# Designing an antibody Fv against a Bacteroidota acyl-CoA thioesterase

The target is an acyl-CoA thioesterase from Bacteroidota: MDSITTQTRVIFPCDLNNHETLFGGKALMWMDEVAYITVLRYLNHNAVTIAVNKLNYANPVKAGDIIEISGIVTNVGSVKITVHVEIQREEMETGGKSKAIEADFVFAPIDENHKPVRVPAEKI

The starting Fv, numbered sequentially along each chain: VH: QVQLQQPGTELVNPGASLKMSCKTSGYNFTTNYMHWVKQTPGQGLEWIGAIQPALGRTSYSQKFKGKATLTTDTSSSTAYMQLSSLTSEDSAVYYCARGRRDLIDYWGQGTSVTVSS VL: QIVLTQSPSSLAVSVGEKVTLSCKSSQSLLESLVGDYGLAWYQQKSGRSPKLLLHWASDRVSGVPDRFTGSGSGTDFTLTISSVKAEDLAVYYCQQYLDESPTFGGGTKLEIK

This is the structural model for those sequences.
């Protein structure tokens, strides 16, 4: 698939929200970073996140889990690019795999003055 | 270069279902949505829905929920629309079309569907 | 749902005449991110599929003759053909794409006398 970015992480106790599961804000930060890299590689042009849509926390993520965060371009419009980001978890003790979190990250290209511009025609 | 190939005509009986194809070439099938549009004689264009081939994610206009079902086969770069419980009101030309730049830019030639008595 | 109303429903003109087609929206089509309007114009000749002429209200698609110009803002938009040719016989549709659920105007049929 074109324009896929993947990161792999192990979850440590310091990543949890006090006791048991991955802090939602940290997960979102990592997802946004993967989405951003995906867009930068697609565009060769700077961009900014303007929205996060369809966020779904399907399964909790716990210490010792291995996660894979992947981003793929799913829509290229004239002013917006959508990257679908998923977190897959792998339970350390069982090897069981499941989709933990997903969302759509929407980006707009920006110029050197940080003003939104249209997607370059050659990228469409 | 971009091509969306649809069968030309379909004759079907009332109450039946019809699954029509849209075979694509000349672009990356999975990076954008495939749209479906209905055009009845003497009337305008009606958006039916869209599907994102990489995800299988669909959206439908309210009028066509329960009537149309959109699917894809990414290995053959082909989109499908199934219409159920056909009536004479479903007789129309149905277009598949690629959505890029937040708009529809390439259209198939259309499938003319006639629901006979 | 954004409703587009086109007028006139049909008109007939002679080759060389100027033609102006109207498309009115039930709400503003402003895409505030870039300050432009999410409106497209299509030409459909009899027996053929629609062909995109303009997008963002005024931007011509490559290969579209410069006699086709688009203008307008807010809720009111026009397509102008500065000097009509016989080959311009068609129905012209506007379409909004401000969100992921596009809608179309009812069309204007252009006939050549």

Every structure and effect on binding here is a computed prediction, not a measurement.

1. Problem: Does heavy Arg100→Tyr/Arg101→Asn, in CDR-H3, do anything to binding at all? Solution: Yes, it is predicted to strengthen it. Both arginines lay against target Ile124. Heavy Tyr100 gives up a hydrogen bond to that residue but extends its packing to target Val76, Gly77 and Ser78. Heavy Asn101 keeps the backbone pairing with target Val76 and adds hydrogen bonds to Asn75 and Gly77. A closer fit along this strand and loop probably helps, though neither swap is tested alone. This mutant becomes the reference, the design that the next swaps are made on and judged against.

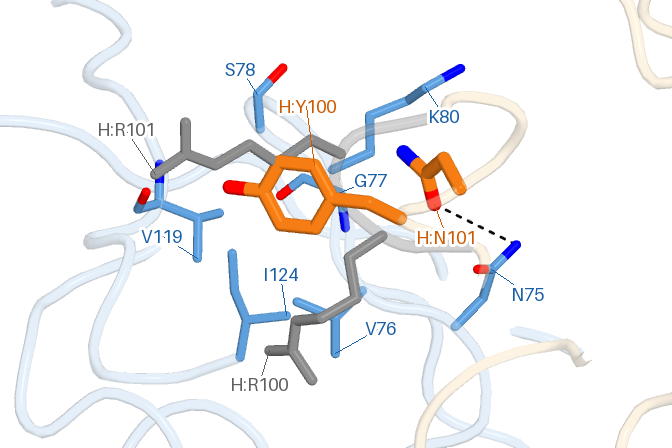
Heavy Arg100→Tyr/Arg101→Asn near target Asn75 to Ser78 and Ile124, with old side chains gray, new ones orange and target residues blue. Each close-up shows one of several predicted models, with close polar atoms joined by dashes; some don't hold up in repeat predictions, and the text doesn't count them.

2. Problem: Does heavy Leu55→Glu/Asp105→Leu, in CDR-H2 and CDR-H3, hurt binding? Solution: Yes, predicted binding suffers badly. Heavy Leu55 rests on target Thr74 and His84, whereas glutamate keeps only Thr74. Heavy position 105 merely grazes target Ile124 either way. Putting a charge where a nonpolar side chain packed may be costly, but either swap could be responsible. The reference stands.

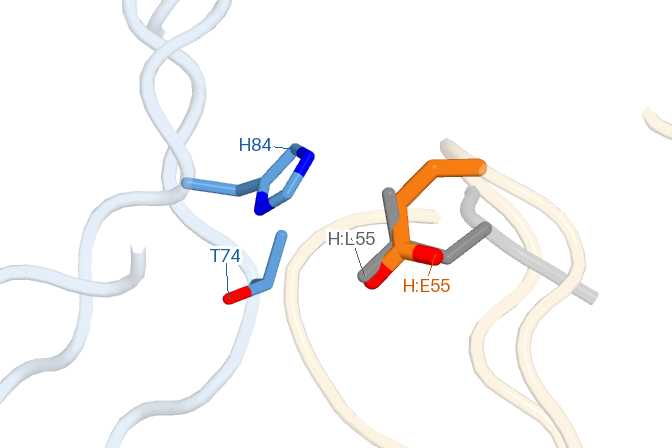
Heavy Leu55→Glu with target Thr74 and His84.

3. Problem: Would heavy Gly99→Glu, in CDR-H3, make a stronger or a weaker candidate? Solution: Much stronger, by prediction. Glycine had no lasting contact, and glutamate only brushes target Asn75, so the benefit seems indirect. Heavy Arg98 gains a salt bridge to target Glu122, and heavy Tyr100 leaves target Gly77 and Ser78 and hydrogen-bonds to Tyr42 on a target helix. Heavy Arg57 also settles against target Lys54, while heavy Tyr33 releases target Asn75. Replacing a flexible glycine may favor a better loop shape. This mutant becomes the reference.

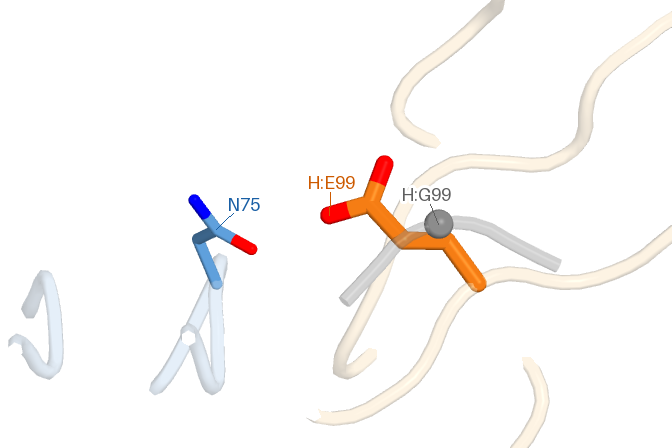
Heavy Gly99→Glu with target Asn75.

4. Problem: Should we consider heavy Asn28→Ser/light Gly35→Asp, in CDR-H1 and CDR-L1, a downgrade? Solution: No, it is predicted to be a lateral move. Heavy Asn28 skims target Asp2 and Ser3, and serine skims target Met1 instead. Light position 35 has no steady partner before or after. Neither swap is kept.

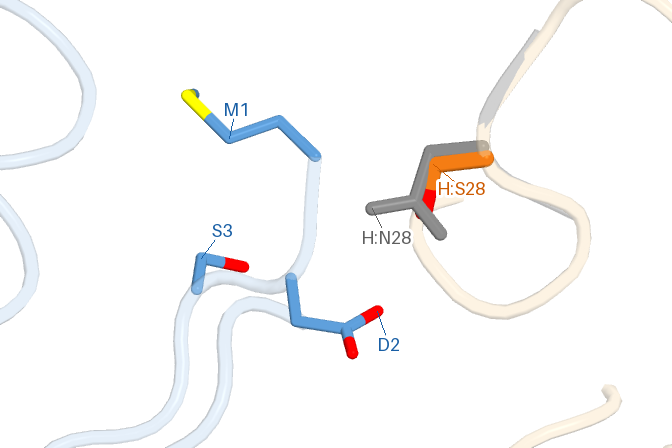
Heavy Asn28→Ser with target Met1, Asp2 and Ser3.

5. Problem: Does heavy Ile104→Met, in CDR-H3, retain, exceed or fall short of the reference's binding? Solution: It is expected to retain it. Neither side chain engages the target, but other contacts shift. Heavy Tyr33 returns to target Asn75, while heavy Thr31 and Asn32 lose hydrogen bonds to target Asn75 and Val76, respectively. These changes may offset each other, and isoleucine stays.

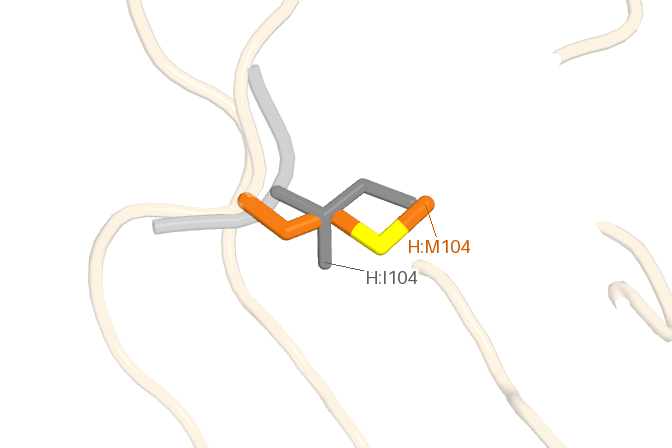
Heavy Ile104→Met, with no target residue near enough to draw.

6. Problem: Does heavy Tyr27→Met/light Leu33→Phe, in CDR-H1 and CDR-L1, affect binding at all? Solution: Yes, it weakens modelled binding. Light Phe33 keeps leucine's contacts with target Val79, Lys80 and Pro116 and also reaches Ile50. Heavy Met27 loses tyrosine's faint touch on target Glu122. These contacts do not explain the decline, and both swaps are dropped.

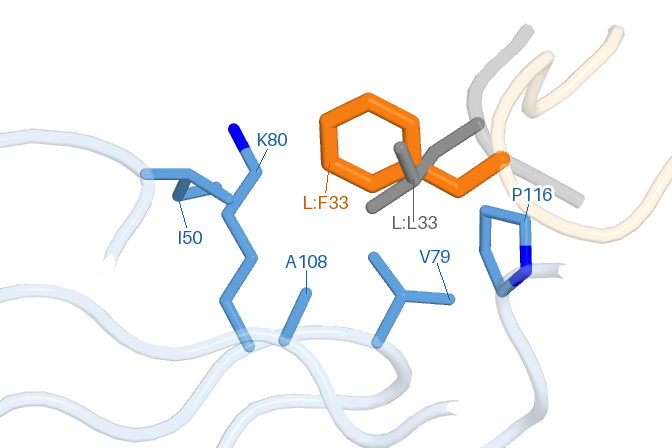
Light Leu33→Phe among target Ile50, Val79, Lys80 and Pro116.

7. Problem: Does heavy Tyr100→Arg, in CDR-H3, hurt binding? Solution: Yes, it is predicted to. Arginine still hydrogen-bonds to target Tyr42 and even adds a salt bridge to Glu122, but the ring's packing on target Val76 is gone. The charge pair apparently cannot make up for that nonpolar contact, so tyrosine stays.

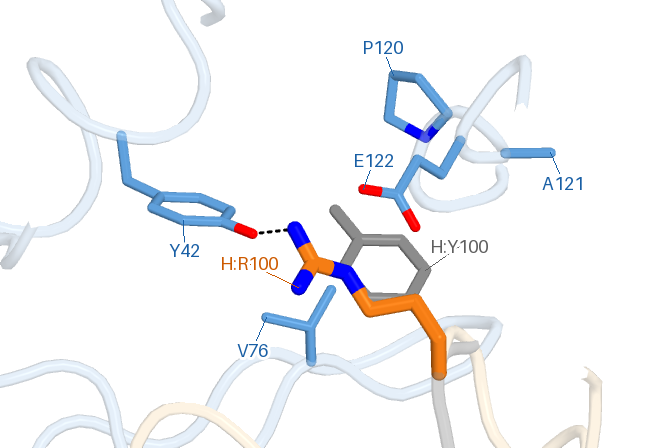
Heavy Tyr100→Arg with target Tyr42, Val76 and Glu122.

8. Problem: Would heavy Asn28→Thr, in CDR-H1, make a stronger or a weaker candidate? Solution: Neither; predicted binding seems equivalent. Threonine gives up asparagine's glancing contact with target Asp2 and Ser3, which suggests that this contact contributes little. The reference is unchanged.

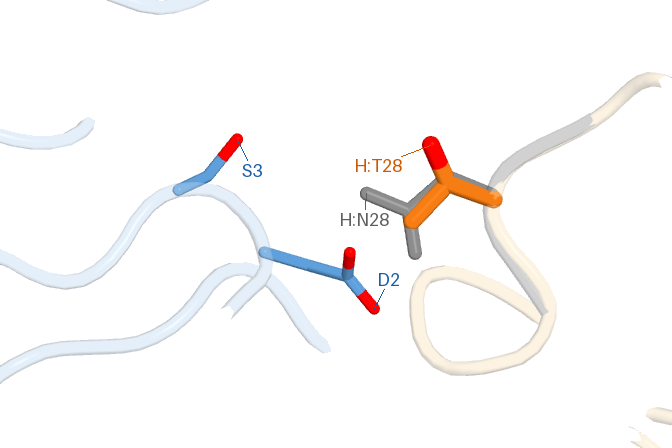
Heavy Asn28→Thr with target Asp2 and Ser3.

9. Problem: Should light Asp36→Glu, in CDR-L1, count as a downgrade? Solution: No, the computed result is essentially level. Both acids form a salt bridge with target Arg118, whose flexible side chain can presumably accommodate either length. Aspartate stays.

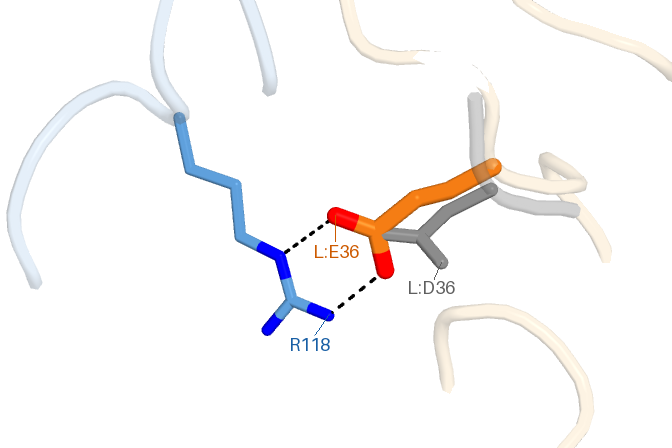
Light Asp36→Glu with target Arg118.

10. Problem: Does heavy Tyr100→Leu retain, exceed or fall short of the reference's binding? Solution: It is predicted to fall short. Leucine preserves the packing on target Val76 and Glu122 but has no hydroxyl to offer target Tyr42. Recall that arginine keeps that hydrogen bond and loses Val76. Tyrosine probably suits this site because it supplies both, and it remains in place.

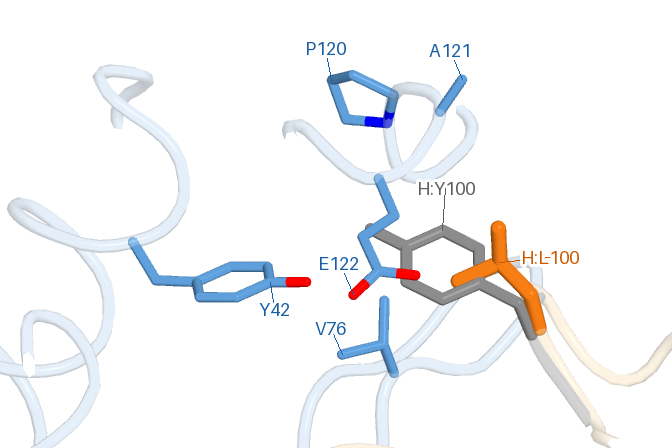
Heavy Tyr100→Leu with target Tyr42, Val76 and Glu122.

11. Problem: Does heavy Tyr100→Leu/Asp102→Tyr, in CDR-H3, do anything to binding? Solution: Yes, it greatly weakens predicted binding. Heavy Asp102 nestled against target Gly77 and Ser78, hydrogen-bonding to the serine's backbone and side chain, whereas the bulky tyrosine finds no stable contact. Heavy Leu100 now lies on target Ile124, without the contacts to Tyr42, Val76 and Glu122, and heavy Arg98 loses its salt bridge. Since leucine alone costs less, replacing the aspartate likely adds to the damage. The reference stands.

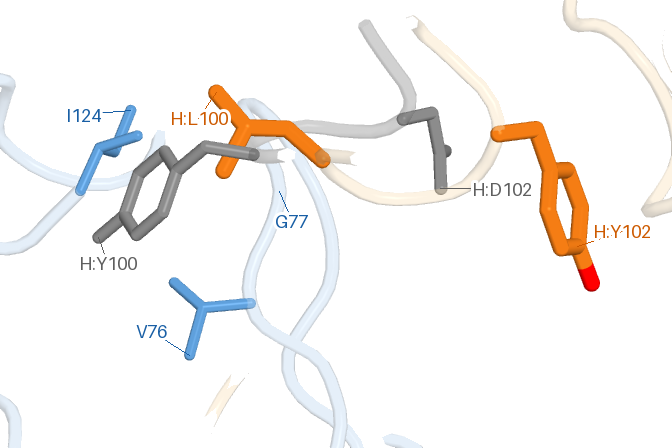
Heavy Tyr100→Leu/Asp102→Tyr with target Val76, Gly77 and Ile124.

12. Problem: Does heavy Asn101→Gln/light Asp36→Glu, in CDR-H3 and CDR-L1, hurt binding? Solution: Yes, modelled binding drops. Light Glu36 keeps the bridge to target Arg118 and is neutral alone, which points to heavy Gln101. The longer amide retains the backbone pairing with target Val76 but trades a hydrogen bond to Gly77 for bonds to the Val119 and Pro120 backbones. Heavy Tyr100 also loses its bond to target Tyr42, so the extra reach may unsettle the loop. Neither swap is kept.

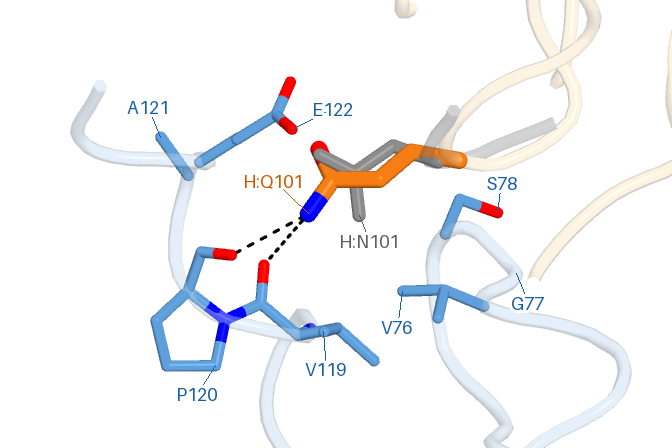
Heavy Asn101→Gln with target Val76, Gly77, Val119 and Pro120.

13. Problem: Would light Trp56→Tyr/Tyr97→His, in CDR-L2 and CDR-L3, make a stronger or a weaker candidate? Solution: Neither, as far as the prediction can tell. The smaller ring at light position 56 still covers target Ser78 and Arg118 but loses Val79. Light His97 drops a marginal contact with target Ser78. The lost contacts seem dispensable, and the reference is unchanged.

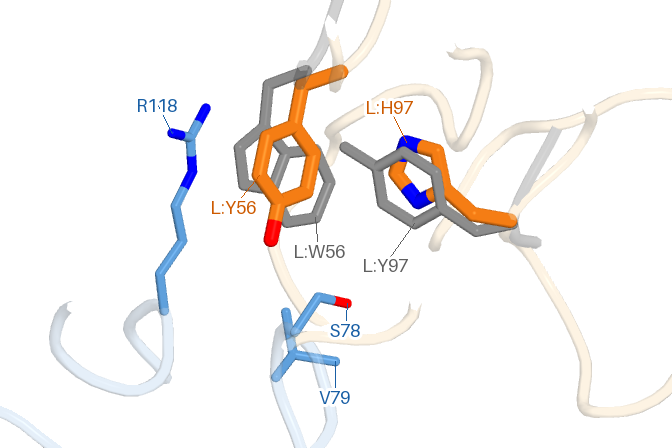
Light Trp56→Tyr/Tyr97→His with target Ser78, Val79 and Arg118.

14. Problem: Should we regard heavy Leu55→Val/Tyr106→Gln, in CDR-H2 and CDR-H3, as a downgrade? Solution: Yes, a predicted downgrade. Heavy Val55 still meets target Thr74 and His84, while heavy Gln106 loses a slight touch on target Ile124. The bond from heavy Tyr100 to target Tyr42 disappears again, a plausible cause that cannot be assigned to either swap. Both are dropped.

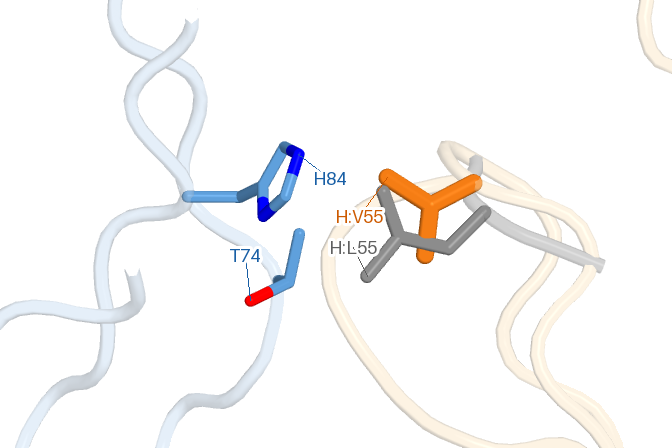
Heavy Leu55→Val with target Thr74 and His84.

The best design overall carries heavy Gly99→Glu/Arg100→Tyr/Arg101→Asn and is predicted to bind far better than the start: VH: QVQLQQPGTELVNPGASLKMSCKTSGYNFTTNYMHWVKQTPGQGLEWIGAIQPALGRTSYSQKFKGKATLTTDTSSSTAYMQLSSLTSEDSAVYYCAREYNDLIDYWGQGTSVTVSS VL: QIVLTQSPSSLAVSVGEKVTLSCKSSQSLLESLVGDYGLAWYQQKSGRSPKLLLHWASDRVSGVPDRFTGSGSGTDFTLTISSVKAEDLAVYYCQQYLDESPTFGGGTKLEIK

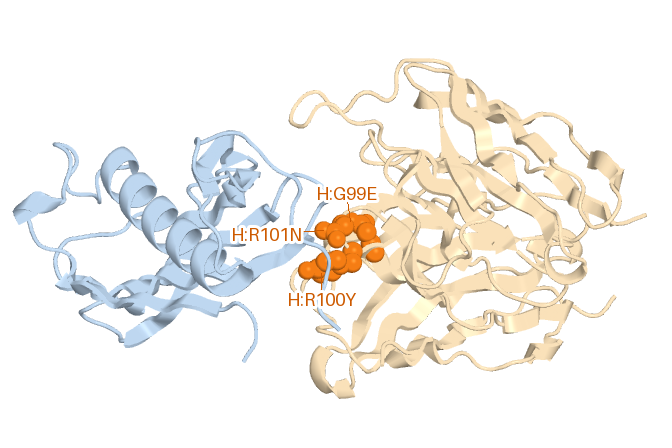
The final complex, with the target pale blue, the binder pale orange and the side chains from heavy Gly99→Glu/Arg100→Tyr/Arg101→Asn as orange spheres.

What, then, does this target want? The predictions favor a CDR-H3 fitted to target Asn75 through Ser78 and reaching Tyr42 and Glu122. On the heavy chain, that means glutamate over glycine at 99, a ring that both packs and hydrogen-bonds at 100, and probably short polar side chains at 101 and 102, with Arg98 supplying a salt bridge.

Around this core, the modelled interface has nonpolar heavy Leu55 on target Thr74 and His84, and light Leu33 and Val34 on target Val79. Heavy Arg57 pairs with target Asp104, while acids at light 36 and 59 and an aromatic ring at light 56 meet target Arg118. Heavy positions 28 and 104 tolerate the swaps tried.

The predictions argue against disturbing heavy Tyr100 and, less directly, against enlarging heavy 101 or 102 or putting an acid at heavy 55. They also suggest that a new contact should be weighed against whatever it displaces.